Mutations in a minibinder against a Corallococcus FHA domain-containing protein

The target is an FHA domain-containing protein from Corallococcus.

Target sequence: MESRSSSVHTGSLPRESVRDVLQSLRPGVKACFEKAAARYPGPQKVTVAFTLQGQGTSGFIEDEEIIDSSIPDPWFQACFVEVLHSATFSAPSGGTVRITYPFVYQPNPDAGT

Starting binder sequence: QEELEELAEDGLRIAKKYGVKLEDDIERDSDKKGTLSFVLFIFSPTNGKSEADAYEELKRKNREFLRA

A model of the two together, with the target as the first chain:
């Protein structure tokens, strides 16, 4: 007998607090894309998703998933996940929160990318 | 950039369709090497069944976005 899925994300977290943390990760995310640009010179798209789970006053990432990526290399996906794991978020209130985070990296065409 | 704005609109449409709370924010970070654009989608569900359906549709839209 199959149970109905119980994986729901009941938590709440101010969007601005998530945005501030992710803003601090932008240099690392850009570095991942920049390393990939040597092999993949055109525009690149990646979507990651993850859950924030609270421990005390801090939120930690779990259940990260690459939804899709134009860069299939495992090192690139690991680079992305490693950058995300370097962050500490505020603990969500009321449970967990699911975040989906699409990126587009567009190399500068005038720079001869 | 226009594609990412369309994806953000899809996210809001999904949230309305399933009655879930979904917050988004589009940001760009440009330098000499290129432009990084992104959207932040945060699910804060109002009921568990609708969130699961909404999340699956959002994943499908993100895959379409990547292939567009």
């Amino acid at each position: 007998m199959e149970s109905r899925s119980s994986s729901v994300h009941t938590g709440s977290l101010p969007r601005e607090s998530v945005r501030d943390v992710l803003q601090s990760l932008r240099p690392g995310v850009k570095a991942c894309f920049e390393k990939a640009a040597a092999r993949y010179p055109g525009p690149q798209k990646v979507t990651v998703a993850f859950t924030l789970q609270g421990q005390g006053t801090s939120g930690f990432i779990e259940d990260e998933e690459i939804i899709d990526s134009s860069i299939p290399d495992p090192w690139f996906q690991a680079c992305f996940v490693e950058v995300l794991h370097s962050a500490t978020f505020s603990a969500p209130s009321g449970g967990t929160v699911r975040i989906t985070y699409p990126f587009v990296y567009q190399p500068n065409p005038d720079a001869g990318t | 950039q226009e594609e990412l704005e369309e994806l953000a609109e899809d996210g809001l449409r999904i949230a309305k369709k399933y009655g879930v709370k979904l917050e988004d924010d589009i940001e760009r970070d440009s330098d000499k090497k290129g432009t990084l654009s992104f959207v932040l989608f945060i699910f804060s569900p109002t009921n568990g069944k609708s969130e699961a359906d909404a999340y699956e549709e959002l994943k499908r839209k993100n895959r379409e976005f990547l292939r567009a």

All structures and outcomes here are computed predictions, and none has been tested by experiment.

1. The first trial applies F41->W and P45->Y to the starting binder, and predicted binding is much weaker. Binder F41 pairs its backbone with target T100 and rests against T100 and P102, while binder P45 touches target T10. The variant cannot be placed reliably on the target. The larger rings may fit poorly, but their effects are not separated. The starting binder remains the working design.

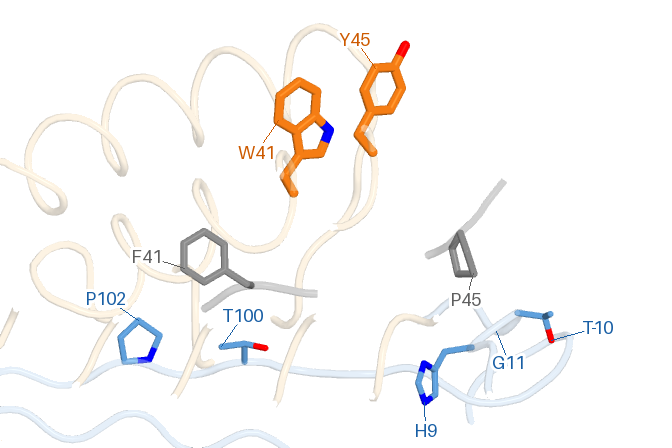
F41->W and P45->Y laid onto the earlier design's pose near target T10, T100 and P102, with old side chains gray, new ones orange and target residues blue. Only one of the repeated predictions is pictured each time, with dashes for its possible hydrogen bonds; the text follows the consensus of the predictions, so the two can differ.

2. With K59->H and F65->E, the binder ranks worse. In its second helix, K59 forms a salt bridge with target E65, and F65 lies against target K45 and V104. The variant's placement is uncertain, but losing a charge pair and a hydrophobic ring could each contribute. Neither mutation is kept.

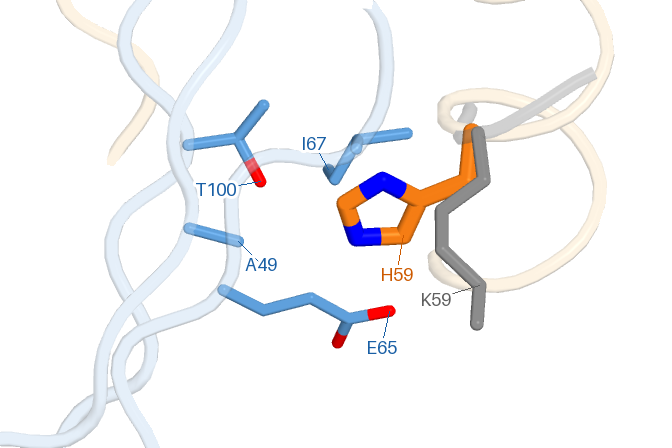
K59->H beside target E65 and I67.

3. K49->E and L66->I make the modelled interaction stronger. Binder position 49 has no lasting target contact as either residue. At 66, isoleucine retains leucine's contacts with target K45, D68 and S69 and adds V46. Its branching may suit this surface better, although the charge reversal at 49 could also matter. Both mutations enter the working design.

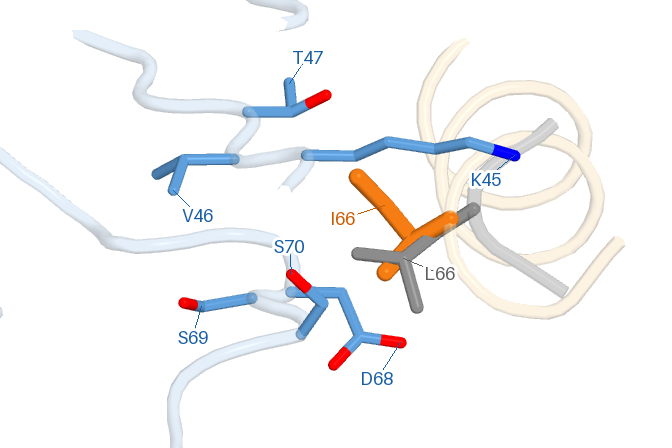
L66->I among target K45, V46, D68 and S69.

4. The variant carrying D31->Y and Y55->D is far less likely to bind, by the model. Binder D31 pairs with target K30, though it sits near the like-charged E34. Binder Y55 contacts target A49 and R98 and hydrogen-bonds to the latter. No dependable arrangement emerges for the variant, which is dropped. Plausibly, it suffers from losing the salt bridge or from replacing the ring with an acid near target E65.

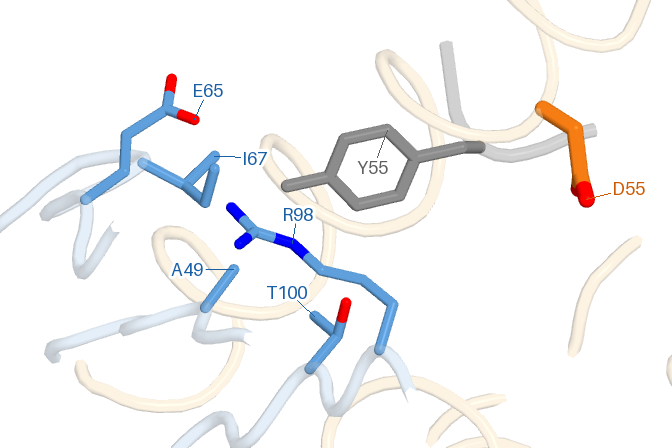
Y55->D laid onto the earlier design's pose near target A49, E65 and R98.

5. E3->Y and K32->N have a negative predicted effect and are set aside. In the binder's first helix, tyrosine still touches target K45 but cannot form glutamate's salt bridge, a possible cause. Binder position 32 keeps its backbone hydrogen bond to target N108. Elsewhere, binder P45 and F65 lose contact with target G11 and P102, respectively.

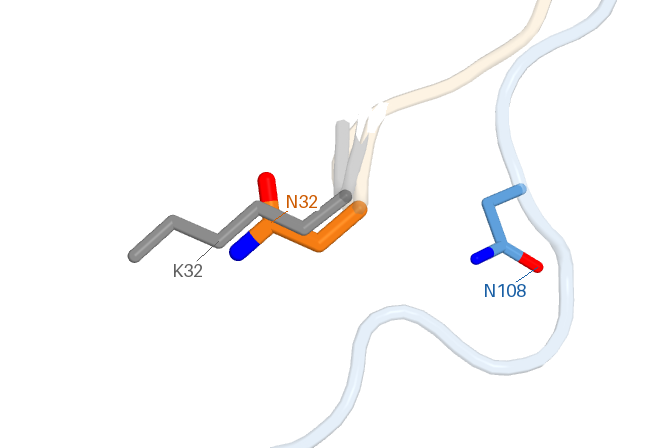
K32->N next to target N108.

6. After T35->I and A68->Q, the design ranks far worse, and neither is retained. Binder T35 and A68 hydrogen-bond through their backbones to target Q106 and K45, respectively. The new residues could in principle do the same, and the variant has no reliable placement, so the contacts do not explain the result.

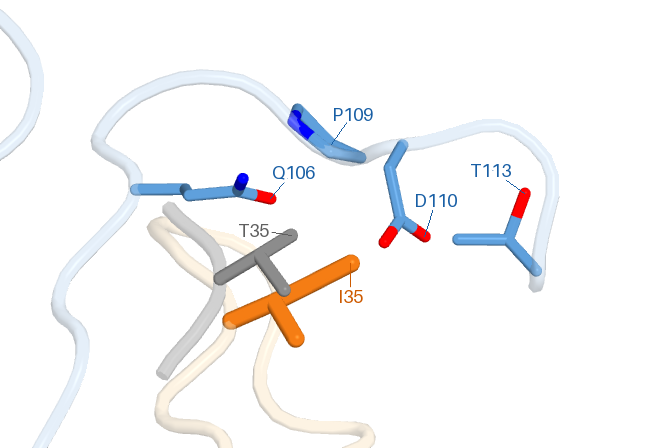
T35->I near target Q106, P109 and D110.

7. Combining E23->D, L36->M and I66->F makes predicted binding much weaker. Binder L36, on the second strand, nestles among target V29, K30, F33, F103 and Y105. Binder E23 touches target R15, and binder I66 covers the patch around target V46. The model finds no settled position for the variant. A poorer shape match at either hydrophobic site is plausible, and the working design is unchanged.

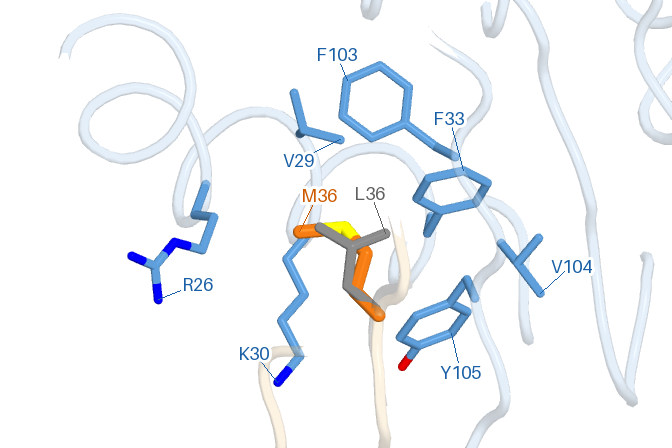
L36->M among target V29, K30, F33, F103 and Y105.

8. With F38->S and F43->M, the binder is more likely to bind, by the model. Serine keeps phenylalanine's contacts with target Y101 and F103 and hydrogen-bonds to target R26, which the ring only leaned on. Binder position 43 retains its backbone pairing with target R98. The backbones of binder G34 and L36 gain hydrogen bonds to target K30 and R26, while salt bridges from binder E27 to target R19 and binder D29 to target K30 disappear. The small serine may let the strand settle closer to the target helix, though its effect is not isolated. Both mutations are carried forward.

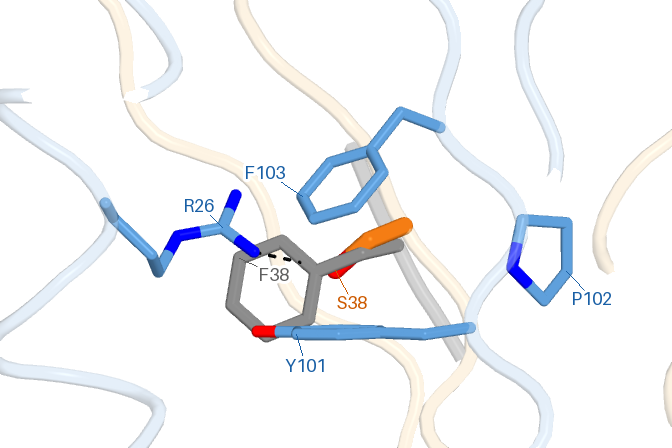
F38->S beside target R26, Y101 and F103.

9. V39->W and T46->N leave the modelled interaction much weaker and are discarded. Tryptophan preserves valine's backbone pairing and packing with target P102 and also reaches V104. Binder position 46, previously without a stable contact, grazes target S12, and binder L40 gains contacts with target R15 and V18. These additions do not account for the decline.

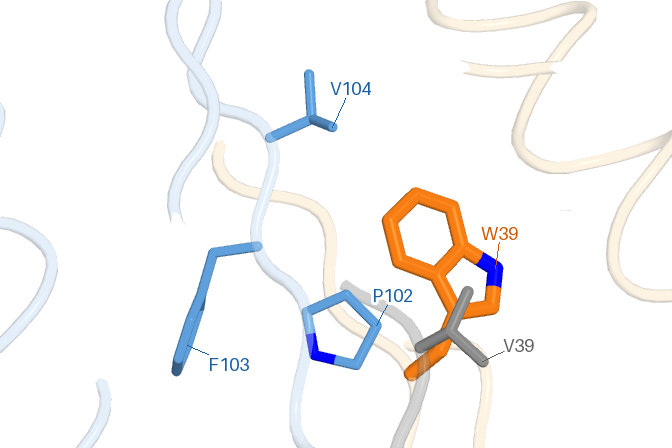
V39->W near target P102 and V104.

10. For E51->F with A68->Q, the predicted effect is strongly negative. Binder loop position 51 trades a hydrogen bond with target H9 for packing against R98, and position 68 loses its backbone bond to target K45. Binder V39 also loses its backbone pairing with target P102, and binder E3 its salt bridge with target K45. Despite new bonds to target R15 and R19, this wider rearrangement may be costly. The variant is not adopted.

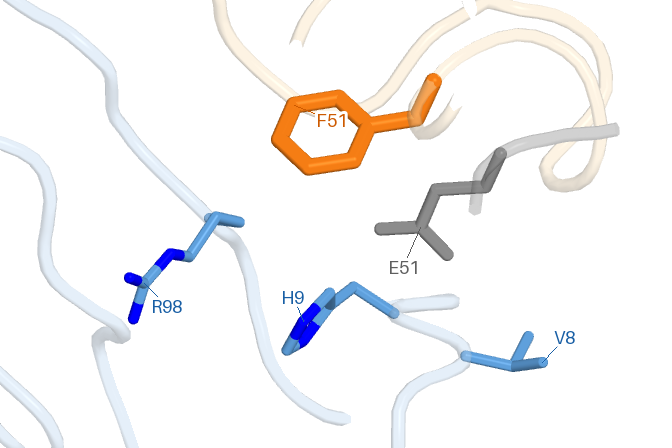
E51->F with target H9 and R98.

11. D24->A, E51->Y and A68->Q together give stronger predicted binding. Binder position 24 makes no persistent target contact before or after. Position 51 leaves target H9 for R98, and Q68 only brushes target K45, without alanine's backbone bond. Binder E27 gains packing against target Y101, and binder S44 a hydrogen bond to target R15. Only A24 and the tyrosine hydroxyl distinguish this variant from that of trial 10, so one or both presumably explain the reversal. All three mutations join the working design.

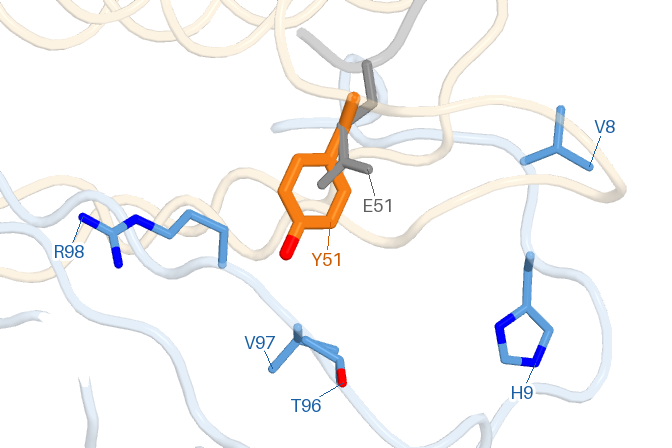
E51->Y with target H9, V97 and R98.

12. With L40->E and Y51->F, the design ranks about the same. Glutamate at 40 loses leucine's contact with target R19 but still lies against L22 and Y101. It hydrogen-bonds to target Y101 as binder E27 lets go of that residue, an exchange that may roughly balance. Binder F51 stays against target R98, suggesting that the hydroxyl is dispensable in this setting. The working design keeps L40 and Y51.

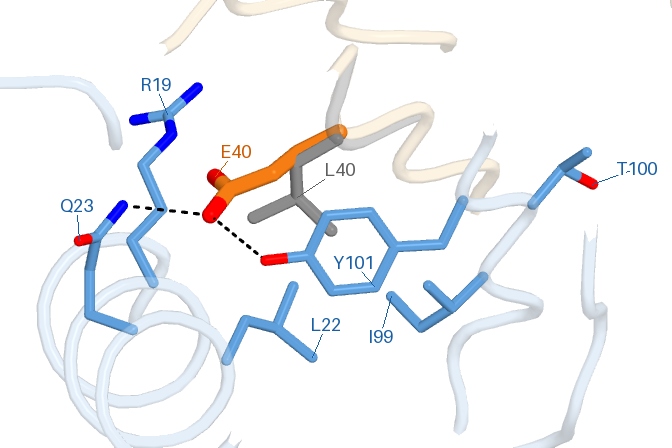
L40->E near target R19, L22 and Y101.

13. S37->D, Y51->Q and L58->P make the binder far less likely to bind, by the model. Position 37 keeps its backbone pairing with target V104, but positions 51 and 58 lose their hold on target R98 and T100, respectively. Contacts also disappear at binder V39, I42 and S44. Proline may distort the second helix, and glutamine lacks a ring to lay against arginine. None of the three is kept.

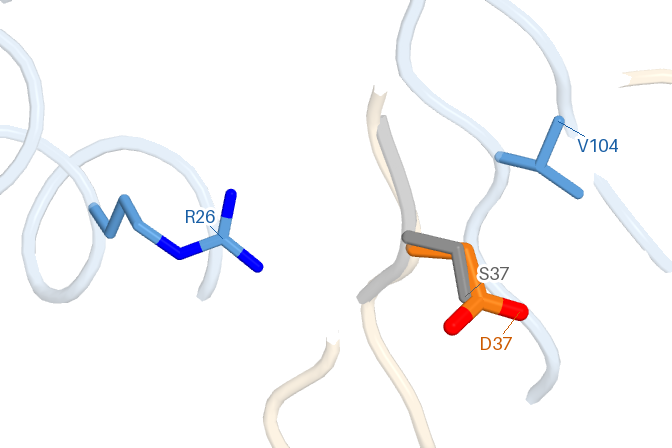
S37->D with target R26 and V104.

14. Introducing K21->T, L40->W and I66->H weakens the modelled interaction. Binder position 21 has no regular target contact either way. Tryptophan adds target R15 and V18 to leucine's contacts, and histidine exchanges contact with target S69 for hydrogen bonds to T47. Meanwhile, binder E27, S44 and Y55 each lose an interaction, with target Y101, R15 and A49, respectively. The larger side chains may displace these contacts, and the variant is dropped.

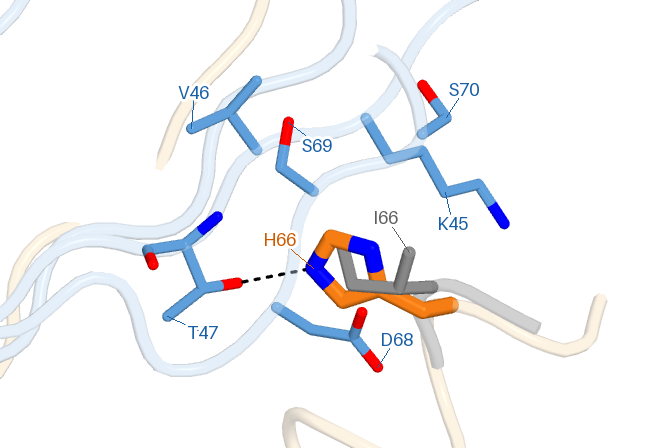
I66->H among target K45, V46, T47 and D68.

15. N62->L and I66->V leave predicted binding essentially unchanged. Leucine gives up asparagine's hydrogen bond to target T47 but extends its packing to T100 and P102, while the shorter valine no longer reaches target V46. Binder L4, V39 and Y55 also shed packing contacts. Gains and losses may cancel, and the working design stands.

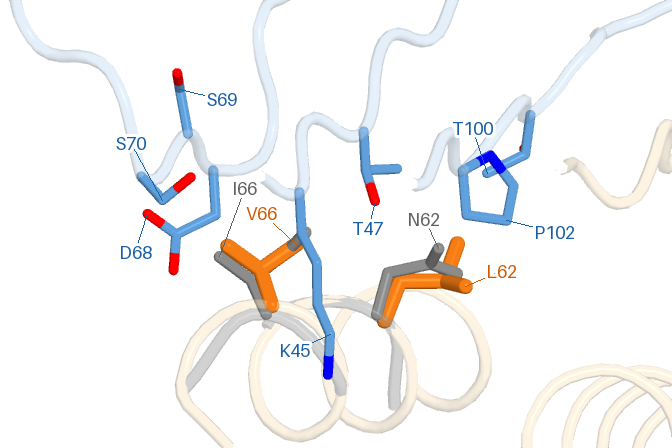
I66->V and N62->L near target K45, T47, D68, T100 and P102.

16. The combination of E23->D, E27->D and R63->A ranks worse. Binder position 23 loses its salt bridge with target R15. Position 27 gives up a salt bridge with target R26 and a hydrogen bond to Y101, bonding to target Q23 instead. At 63, packing against target I67 gives way to a marginal contact with D68. All three side chains are shorter, so insufficient reach is a likely explanation. None is carried forward.

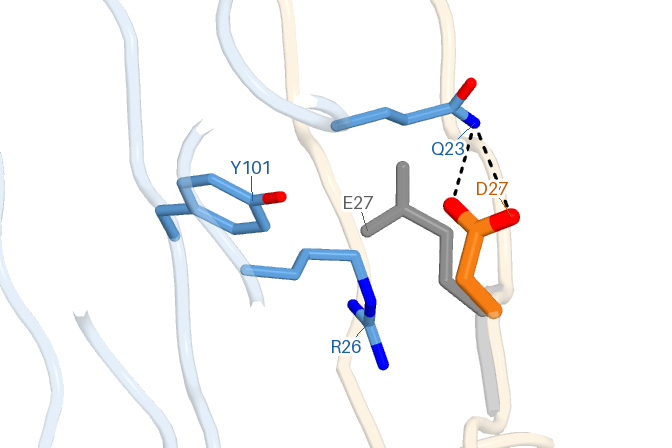
E27->D near target Q23, R26 and Y101.

The best design overall is that of trial 11, which ranks far better than the start and has a confidently predicted interface. It carries D24->A, F38->S, F43->M, K49->E, E51->Y, L66->I and A68->Q.

Final binder sequence: QEELEELAEDGLRIAKKYGVKLEADIERDSDKKGTLSSVLFIMSPTNGESYADAYEELKRKNREFIRQ

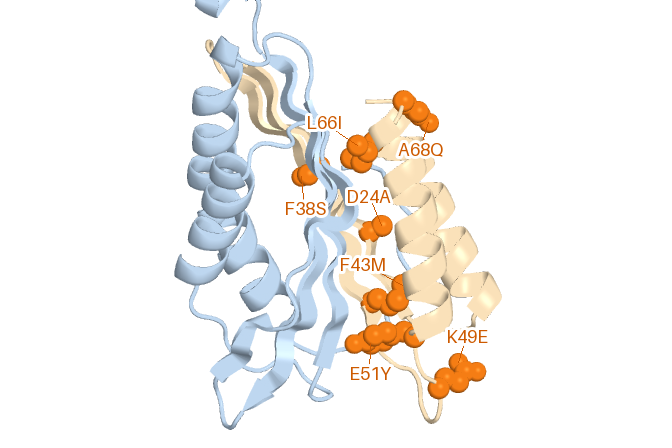
The final complex, with the target pale blue, the binder pale orange and side chains that differ from the start as orange spheres.

The predictions favor a binder whose strand, at positions 35 to 43, pairs backbone to backbone with target R98 through Q106. Along it, binder L36, V39, F41 and I42 supply hydrophobic packing, and a small polar residue at 38 suits target R26. Position 40 appears to accept leucine or glutamate. Long acidic side chains at binder 3, 23 and 27 meet target K45, R15 and R26, and a ring at binder 51 rests against target R98, though its benefit depends on the accompanying mutations. On the second helix, the favored design has aromatic Y55 and F65, aliphatic L58 and I66, and a positive K59 facing target E65.

Because every trial combines mutations, cautions about single positions remain inferences. The predictions argue against tryptophan at binder 39 to 41, proline within the second helix, acids in place of that helix's aromatic residues, rings at 66, and shortening the side chains that form salt bridges.